Biochemist: The target is arsenate reductase from Micrococcales: MTTAAAITKPTVLFICQHNAGRSQLGAHLLDVVAPGEFVSTSAGLKPAAEINPVVAESLHELGVDTSAARPRLVTEDDLADADVVVVMKPGLALPGPVAGRLVEWEFPNPEEWDLDGVRGMRDAVAAQVRELAADLTAAR

The starting binder is an antibody Fv: VH: QVQLVQSGAEVKKPGSSVKVSCKASGGSFSSHKIHWVRQAPGQGLEWIGRIYPAKGSTNYNQKFKGRATITADKSTSTAYMELSSLRSEDTAVYYCAREDKDTPGLLDYWGQGTLVTVSS VL: QIQLTQSPSSLSASVGDRVTITCSASSSDIAIYWYQQKPGKAPKAWIYYDSFLASGVPSRFSGSGSGTDYTLTISSLQPEDFATYYCQQGYRSPWTFGGGTKVEIK

Computed backbone of the complex, before any changes:
């Protein structure tokens, strides 16, 4: 049975420091690898003004439109509402407890990386996100 | 154009209750959190709580939990704040304010305020 | 509960002066918002995420923050800037405001 009312898509929230690089990669790539299966979101502890331009370019190479991407603050409500929280580095000081599942990844900050470096991170994040999506689908 | 219009001033006796309304127009109601903030005469701002109309979920300042009740009616795009067991120190201007959906934490539109005076 | 301590509580300044007001938070790694309030009016959103100007806010206003210390600066005070300024956090419940800084004409 596949009625939309019977299935609540899990919300996956990706978190990094500025919501300009790593968490933007996570959220957009989840939509690429598992289209329509999740509500994919991202946030940061200290939001930047915009998505990192090199990160955006790396996503554009995959046909991903980032024109609506806006760094935003992570809040207690986000953590209470998400089914899965993915932190892109250990030790982030979150504003409250995670109600759902907490997943800890470790990716270095790509802020000063060139496009070749960011492509490497993008592909590594895509692999991790693909495994996460498979794990979440199997658990349901 | 987003606009929040509140109900008019009230004079109440100690021990009674007051219910202030906040009607939103010019935007999506259910997708924005509505906060209540009060300001006693000559004083600063104090957060009471908020409601998220899409989920019906609330979050209260513990100082007011048990006395404050925040509700919303999506069909009329109206939020309400009821404060019971009123005391003289509850005399204040009560504001509703909308949290910007794209900028969490920012109260981007405010109602005009409702003066509630509690006197014997 | 995160406390926000504003200083000074009031100041007098002349048109053209550079004005700086501060907000000290009891916790680091938060985002600070600023509001302007004129007598008899509701507050207006002014600065968000420490340093970004809300829509319509003149460029003579700026904000900054580091650790627990946050500032709002007016580079050249104008007559319309005389108001009370409040800092606010919405990082953790309960949301809290600073005590306000009243900027008055000298």
């Amino acid at each position: 049975m596949t009625t939309a009312a019977a299935i609540t898509k899990p919300t996956v929230l990706f978190i990094c420091q500025h919501n300009a690089g790593r968490s933007q990669l996570g959220a957009h790539l989840l939509d690429v690898v598992a289209p329509g299966e999740f509500v994919s979101t991202s946030a940061g502890l200290k939001p930047a003004a915009e998505i990192n331009p090199v990160v955006a370019e790396s996503l554009h190479e995959l046909g991903v439109d980032t024109s609506a991407a806006r760094p935003r603050l992570v809040t207690e409500d986000d953590l209470a509402d998400a089914d899965v929280v993915v932190v892109m580095k250990p030790g982030l000081a979150l504003p409250g407890p995670v109600a759902g599942r907490l997943v800890e990844w470790e990716f270095p900050n790509p802020e000063e990386w060139d496009l070749d470096g960011v492509r490497g991170m993008r592909d590594a994040v895509a692999a991790q996100v693909r495994e996460l999506a498979a794990d979440l689908t199997a658990a349901r | 154009q987003v606009q929040l219009v509140q109900s008019g001033a009230e004079v109440k006796k100690p021990g009674s209750s007051v219910k202030v309304s906040c009607k939103a127009s010019g935007g999506s109601f259910s997708s924005h959190k509505i906060h209540w903030v009060r300001q006693a005469p000559g004083q600063g701002l104090e957060w009471i709580g908020r409601i998220y109309p899409a989920k019906g979920s609330t979050n209260y300042n513990q100082k007011f939990k048990g006395r404050a009740t925040i509700t919303a009616d999506k069909s009329t795009s109206t939020a309400y704040m009821e404060l019971s067991s009123l005391r003289s120190e509850d005399t204040a201007v009560y504001y509703c304010a909308r949290e910007d959906k794209d900028t969490p934490g920012l109260l981007d539109y405010w109602g005009q305020g409702t003066l509630v005076t509690v006197s014997s | 509960q995160i406390q926000l301590t504003q200083s000074p509580s009031s100041l007098s300044a002349s048109v053209g002066d550079r004005v700086t007001i501060t907000c000290s938070a009891s916790s680091s790694d938060i985002a600070i918002y600023w509001y302007q309030q004129k007598p008899g009016k509701a507050p207006k959103a002014w600065i968000y995420y420490d340093s970004f100007l809300a829509s319509g806010v003149p460029s003579r206003f700026s904000g900054s923050g580091s650790g627990t210390d946050y500032t709002l600066t007016i580079s050249s005070l104008q007559p319309e800037d005389f108001a009370t300024y409040y800092c606010q956090q919405g990082y953790r419940s309960p949301w809290t405001f600073g005590g306000g800084t009243k900027v008055e004409i000298k």

Where do they meet?

Structural biologist: Mostly on target loops spanning L45 to A49, R70 to T75 and A93 to P95, alongside the acidic helical residues E76, D77 and D81. Binder residues carry HC or LC, for heavy or light chain, and are numbered sequentially along each; unprefixed residues are the target's. Nothing here is measured: all structures and effects on binding are computed predictions.

Biochemist: How does LC F52->N fare?

Structural biologist: The phenylalanine, in CDR-L2, rests against A48 and A49. The candidate ranks lower than the start. It cannot be placed reliably, but a small polar amide probably covers those alanines less well than a ring.

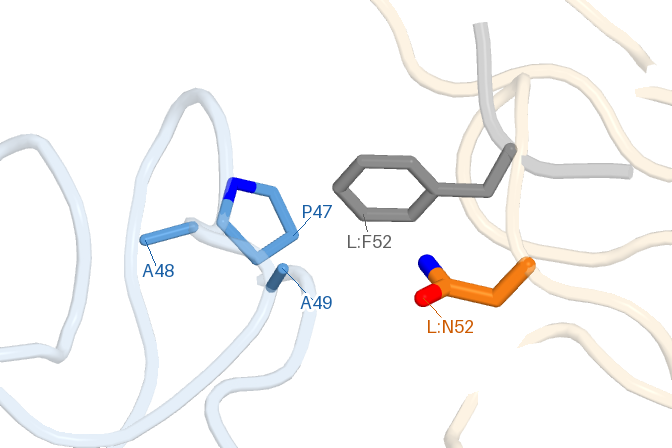
LC F52->N near P47, A48 and A49, with the old side chain gray, the new one orange and target residues blue. Here and below, any dashes link polar atoms that lie close in one sampled model; the description keeps to bonds found in a majority of the models.

Biochemist: And HC P104->M?

Structural biologist: This CDR-H3 proline leans on R72. Methionine brings a large predicted loss. Its contacts are uncertain; perhaps a flexible chain gives up proline's rigidity without fitting well enough to compensate.

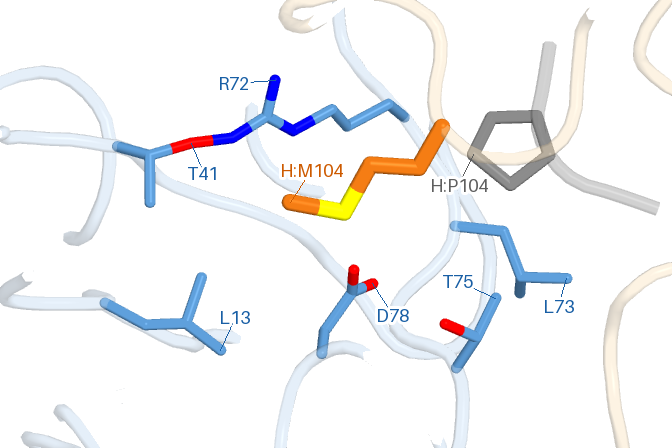
HC P104->M beside target L13, R72, T75 and D78.

Biochemist: What about HC K55->Y?

Structural biologist: The lysine, in CDR-H2, forms a salt bridge with D81. This candidate is expected to be a much weaker binder. No dependable structure emerges, though a neutral tyrosine cannot replace that charge pairing, which likely matters.

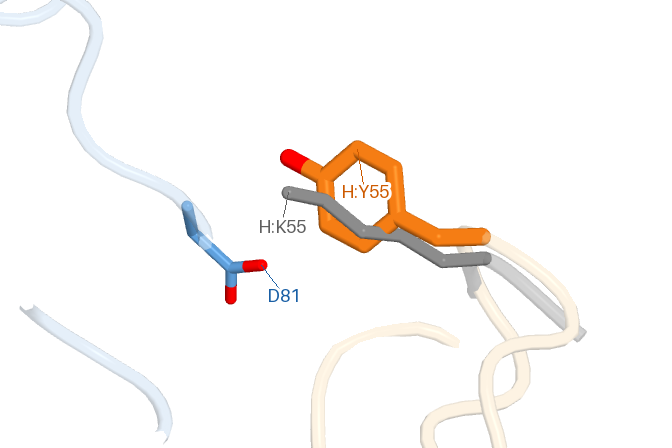
HC K55->Y next to target D81.

Biochemist: Suppose it comes in a pair, HC K55->Y + LC Y91->I?

Structural biologist: Besides the lysine at D81, that replaces a CDR-L3 tyrosine that lies against P95 and hydrogen-bonds to the A93 backbone. The pair ranks lower than the start. Its geometry is unresolved, and since HC K55->Y alone does even worse, the loss cannot be pinned on isoleucine.

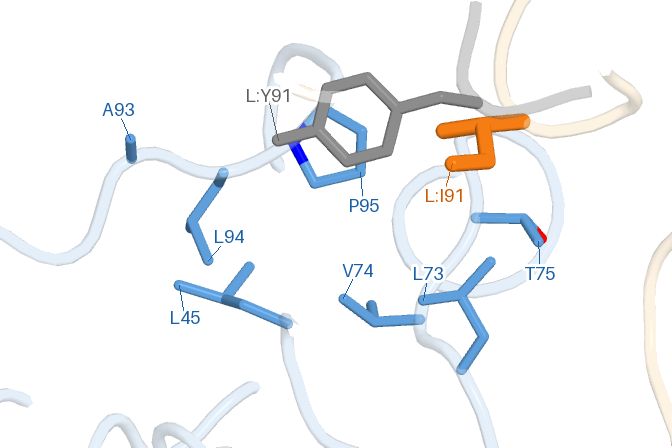
LC Y91->I among target L45, A93, L94 and P95.

Biochemist: What happens with HC N59->W + HC D102->K?

Structural biologist: The CDR-H2 asparagine has no lasting contact, and the CDR-H3 aspartate only grazes R72. The result is a poorer predicted binder, with no trustworthy placement. Tryptophan may crowd the interface, or lysine may repel R72; their effects cannot be separated.

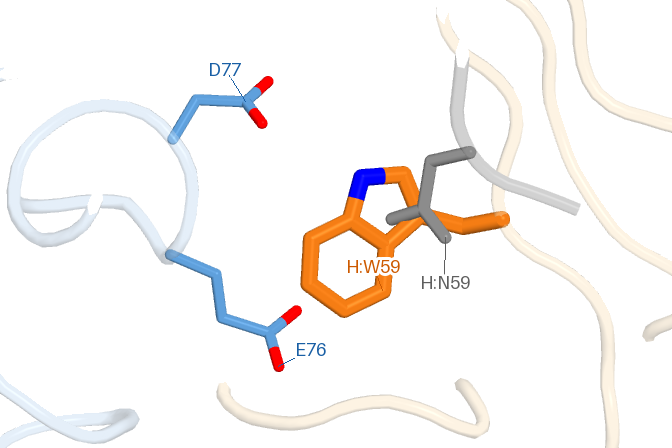
HC N59->W near target E76 and D77.

Biochemist: And LC Y49->L?

Structural biologist: This CDR-L2 tyrosine sits against P47, R72 and L73 and hydrogen-bonds to the L73 backbone. Leucine ranks lower. Where it would sit is unclear, but it lacks both the broad ring and the hydroxyl, a plausible reason for the drop.

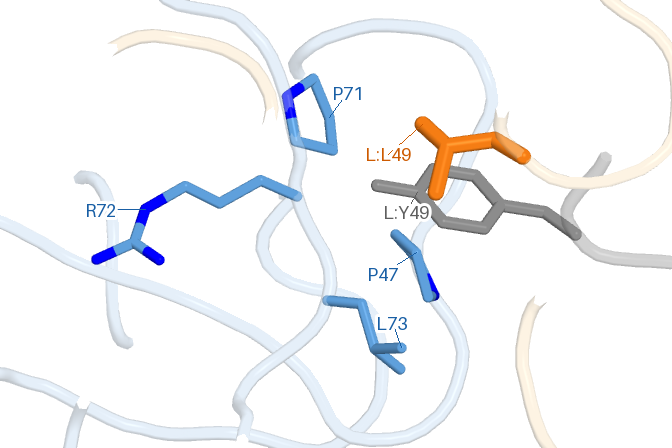
LC Y49->L with target P47, P71, R72 and L73.

Biochemist: What does HC P104->W do?

Structural biologist: It again replaces the proline touching R72. This is a predicted gain and becomes the running best. Tryptophan reaches L13, T41, A43 and D78 as well as R72. Salt bridges appear from HC K33 to D78 and from HC D102 to R72, although HC E99 comes near the like-charged D78. The large, rigid ring probably fills space that methionine cannot.

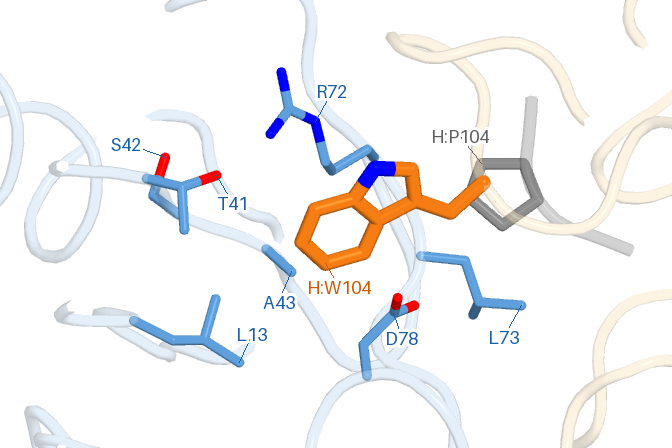
HC P104->W amid target L13, T41, A43, R72 and D78.

Biochemist: With that tryptophan carried forward, how about HC K33->R + LC S93->N?

Structural biologist: The CDR-H1 lysine now pairs with D77, D78 and D81, while the CDR-L3 serine's backbone hydrogen-bonds to E76. The ranking is essentially unchanged, so the running best stays. Arginine bridges D78 and D81 and bonds to the D77 backbone; asparagine keeps the E76 bond and adds one to D77. Elsewhere, LC W95 gains a hydrogen bond to D77, while HC D102 loses its bridge to R72. Such exchanges may cancel out.

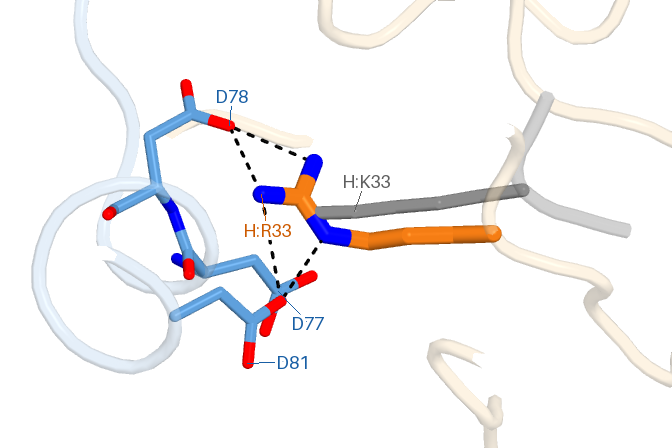
HC K33->R facing target D77, D78 and D81.

Biochemist: What about HC D102->P?

Structural biologist: In the running best, that aspartate is salt-bridged to R72. Proline ranks far lower and yields no reliable complex. The previous candidate loses the same bridge without falling, so proline may also restrict a loop shape that HC W104 needs.

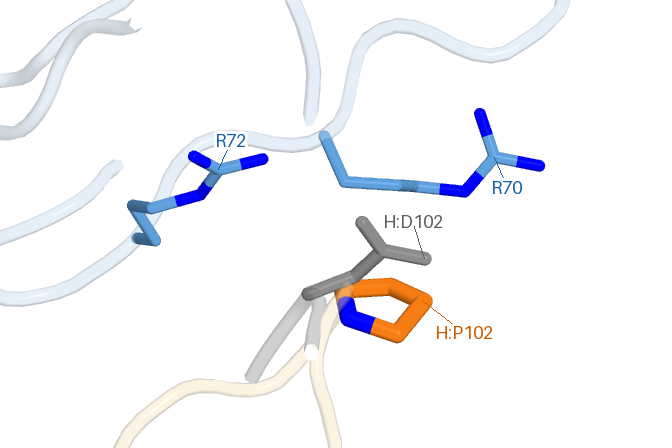
HC D102->P laid onto the earlier design's pose, near target R70 and R72.

Biochemist: And HC R50->T?

Structural biologist: This CDR-H2 arginine makes salt bridges with D77 and D81. The predicted loss is large. The new arrangement is uncertain, but short, neutral threonine presumably leaves those carboxylates without an important partner.

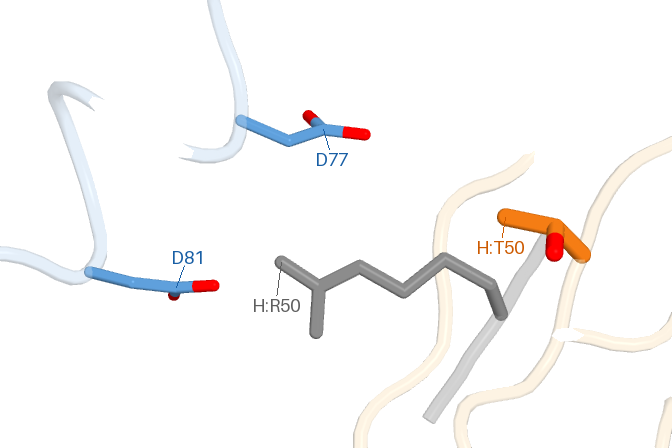
HC R50->T opposite target D77 and D81.

Biochemist: How does HC K55->Y + LC Y33->M compare?

Structural biologist: Here the lysine bonds to the D81 backbone and bridges to D83, while the CDR-L1 tyrosine just brushes L73. The candidate is a far poorer predicted binder, without a settled pose. That fits the other results for HC K55->Y, though methionine's share is unknown.

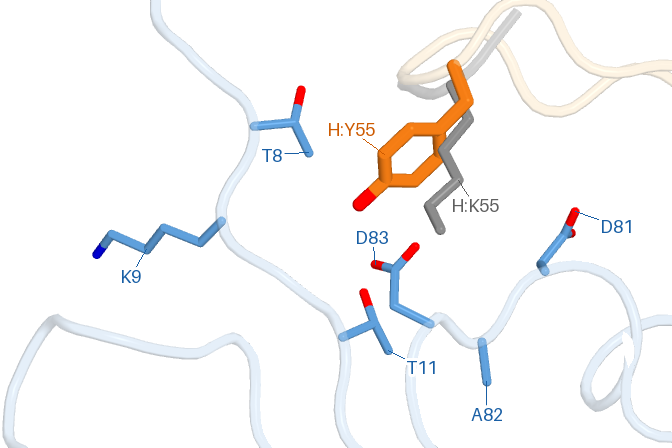
HC K55->Y laid onto the earlier design's pose, near target D81, A82 and D83.

Biochemist: What comes of HC W104->P + LC A31->T?

Structural biologist: The tryptophan covers L13, T41, A43, R72 and D78, and the CDR-L1 alanine touches L73. This pair ranks higher and becomes the running best. The binder shifts: proline meets T75, threonine stays on L73, and the LC I30 backbone regains a hydrogen bond to K46. HC K33 loses its bridges to D78 and D81, and HC R50 its bridge to D81.

With proline restored, only LC A31->T separates this design from the start, so threonine appears helpful in that setting. It may fit L73 more snugly, but the contacts do not explain why it outranks the tryptophan design.

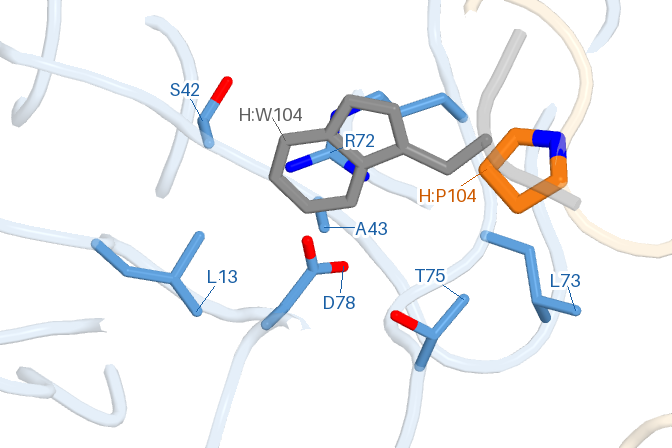
HC W104->P with target L13, A43, R72, T75 and D78.

Biochemist: From there, what does LC F52->R give?

Structural biologist: The ring still lies over A48 and A49. With arginine, the design is expected to be a weaker binder. The new side chain hydrogen-bonds to the P47 and A48 backbones, and HC E99 approaches the like-charged D77. As with asparagine, a polar group seems a poor substitute for nonpolar cover.

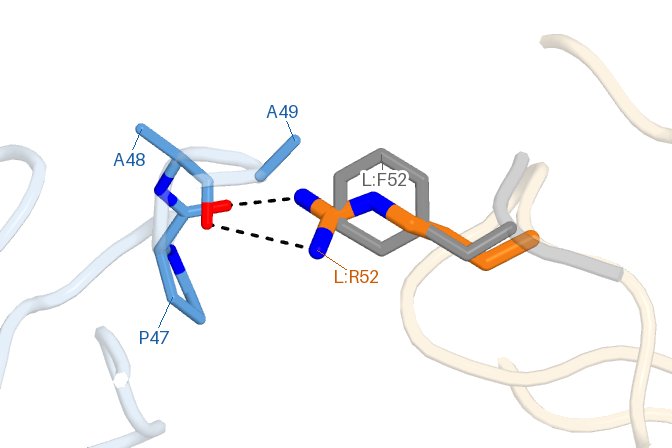
LC F52->R alongside target P47, A48 and A49.

Biochemist: And HC D102->G?

Structural biologist: The aspartate now only skims R70 and R72. Glycine ranks about level and is not kept. It is just as marginal to those arginines, while LC Y70 picks up a hydrogen bond to K46. The aspartate apparently contributes little in this pose.

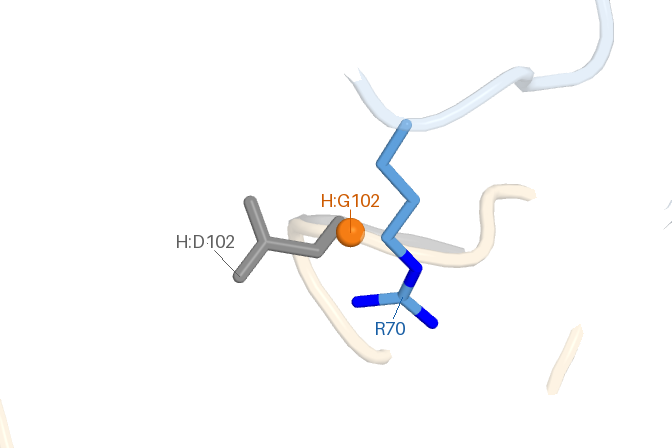
HC D102->G close to target R70.

Biochemist: How about LC Y91->F?

Structural biologist: The tyrosine bonds to the A93 backbone and contacts P95. Phenylalanine makes a better predicted binder, the new running best. Its ring nestles against L45, L94 and P95. Neighbouring LC R92 gains contact with P95 and a hydrogen bond to the L94 backbone, and framework residue LC Y70 bonds to K46. Shedding the hydroxyl probably lets the ring settle into this hydrophobic patch.

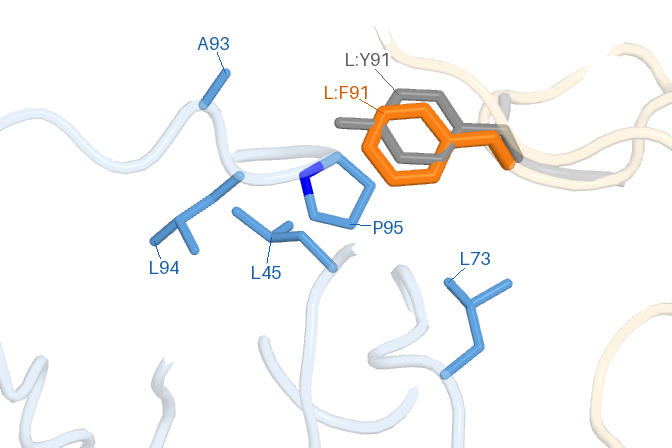
LC Y91->F among target L45, A93, L94 and P95.

Biochemist: What is the effect of LC T31->Y?

Structural biologist: The threonine rests on L73. Tyrosine ranks far lower. It reaches K46, P47 and L73 and bonds to the P47 backbone, but the binder moves, and LC Y49 loses its hold on P47 and L73, hydrogen bond included. The bulky ring seems to make its contacts at that residue's expense.

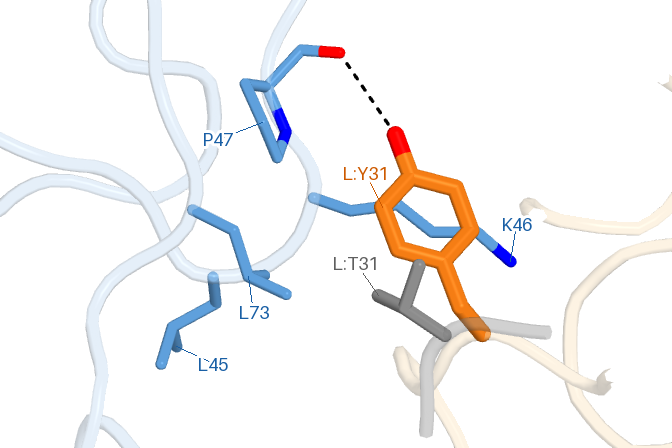
LC T31->Y beside target L45, K46, P47 and L73.

Biochemist: And HC D102->P on the present running best?

Structural biologist: The aspartate makes only glancing contact with R70 and R72. There is no appreciable predicted change, and the running best stands. Proline is equally peripheral. The same mutation is very costly alongside HC W104, which suggests that tolerance here depends on the surrounding loop and pose.

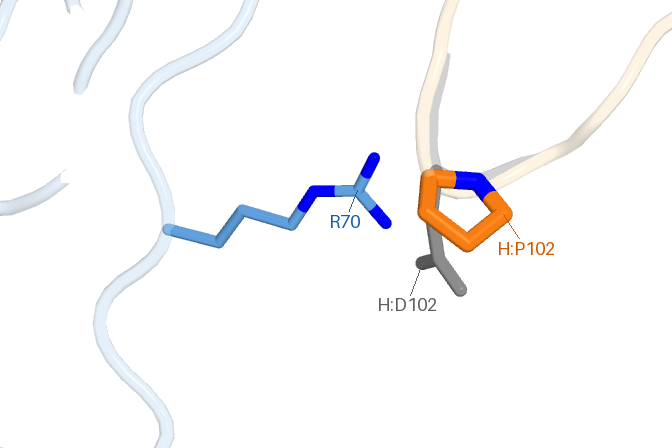
HC D102->P near target R70.

Biochemist: Which design is best overall?

Structural biologist: The one carrying LC A31->T + LC Y91->F, which ranks far higher than the start and has a confidently predicted interface: VH: QVQLVQSGAEVKKPGSSVKVSCKASGGSFSSHKIHWVRQAPGQGLEWIGRIYPAKGSTNYNQKFKGRATITADKSTSTAYMELSSLRSEDTAVYYCAREDKDTPGLLDYWGQGTLVTVSS VL: QIQLTQSPSSLSASVGDRVTITCSASSSDITIYWYQQKPGKAPKAWIYYDSFLASGVPSRFSGSGSGTDYTLTISSLQPEDFATYYCQQGFRSPWTFGGGTKVEIK

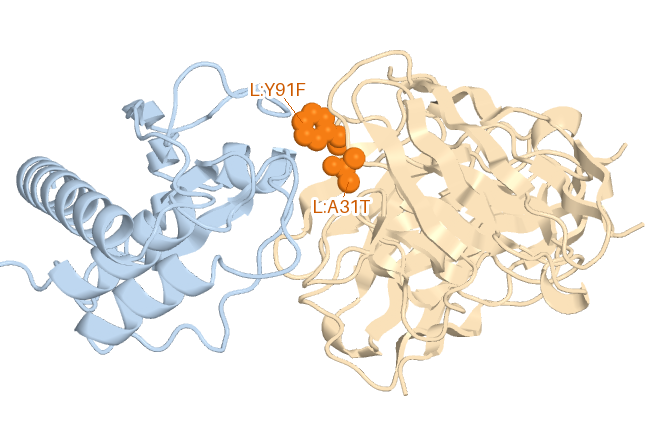
The whole final complex, with the target pale blue, the binder pale orange and side chains that differ from the start as orange spheres.

Biochemist: So what does this target want from a binder?

Structural biologist: The predictions favor positive charge facing the acidic helical residues: HC K33 and HC R50 at D77, and HC K55 at D81. On the loops they favor aromatic rings: LC Y49 on P47 and L73, LC F52 over A48 and A49, and LC F91 against L45, L94 and P95. Compact LC T31 suits L73. Hydrogen bonds from LC I30 to K46, LC S93 to E76 and HC T103 to R70 support the modelled interface, as does a salt bridge from LC D50 to K46.

HC position 104 accepts proline or tryptophan, in different poses, but methionine fares badly. The predictions also argue against neutralizing HC R50 or HC K55, making LC F52 polar, trading LC Y49 for leucine, putting a bulky ring at LC position 31, or combining HC P102 with HC W104.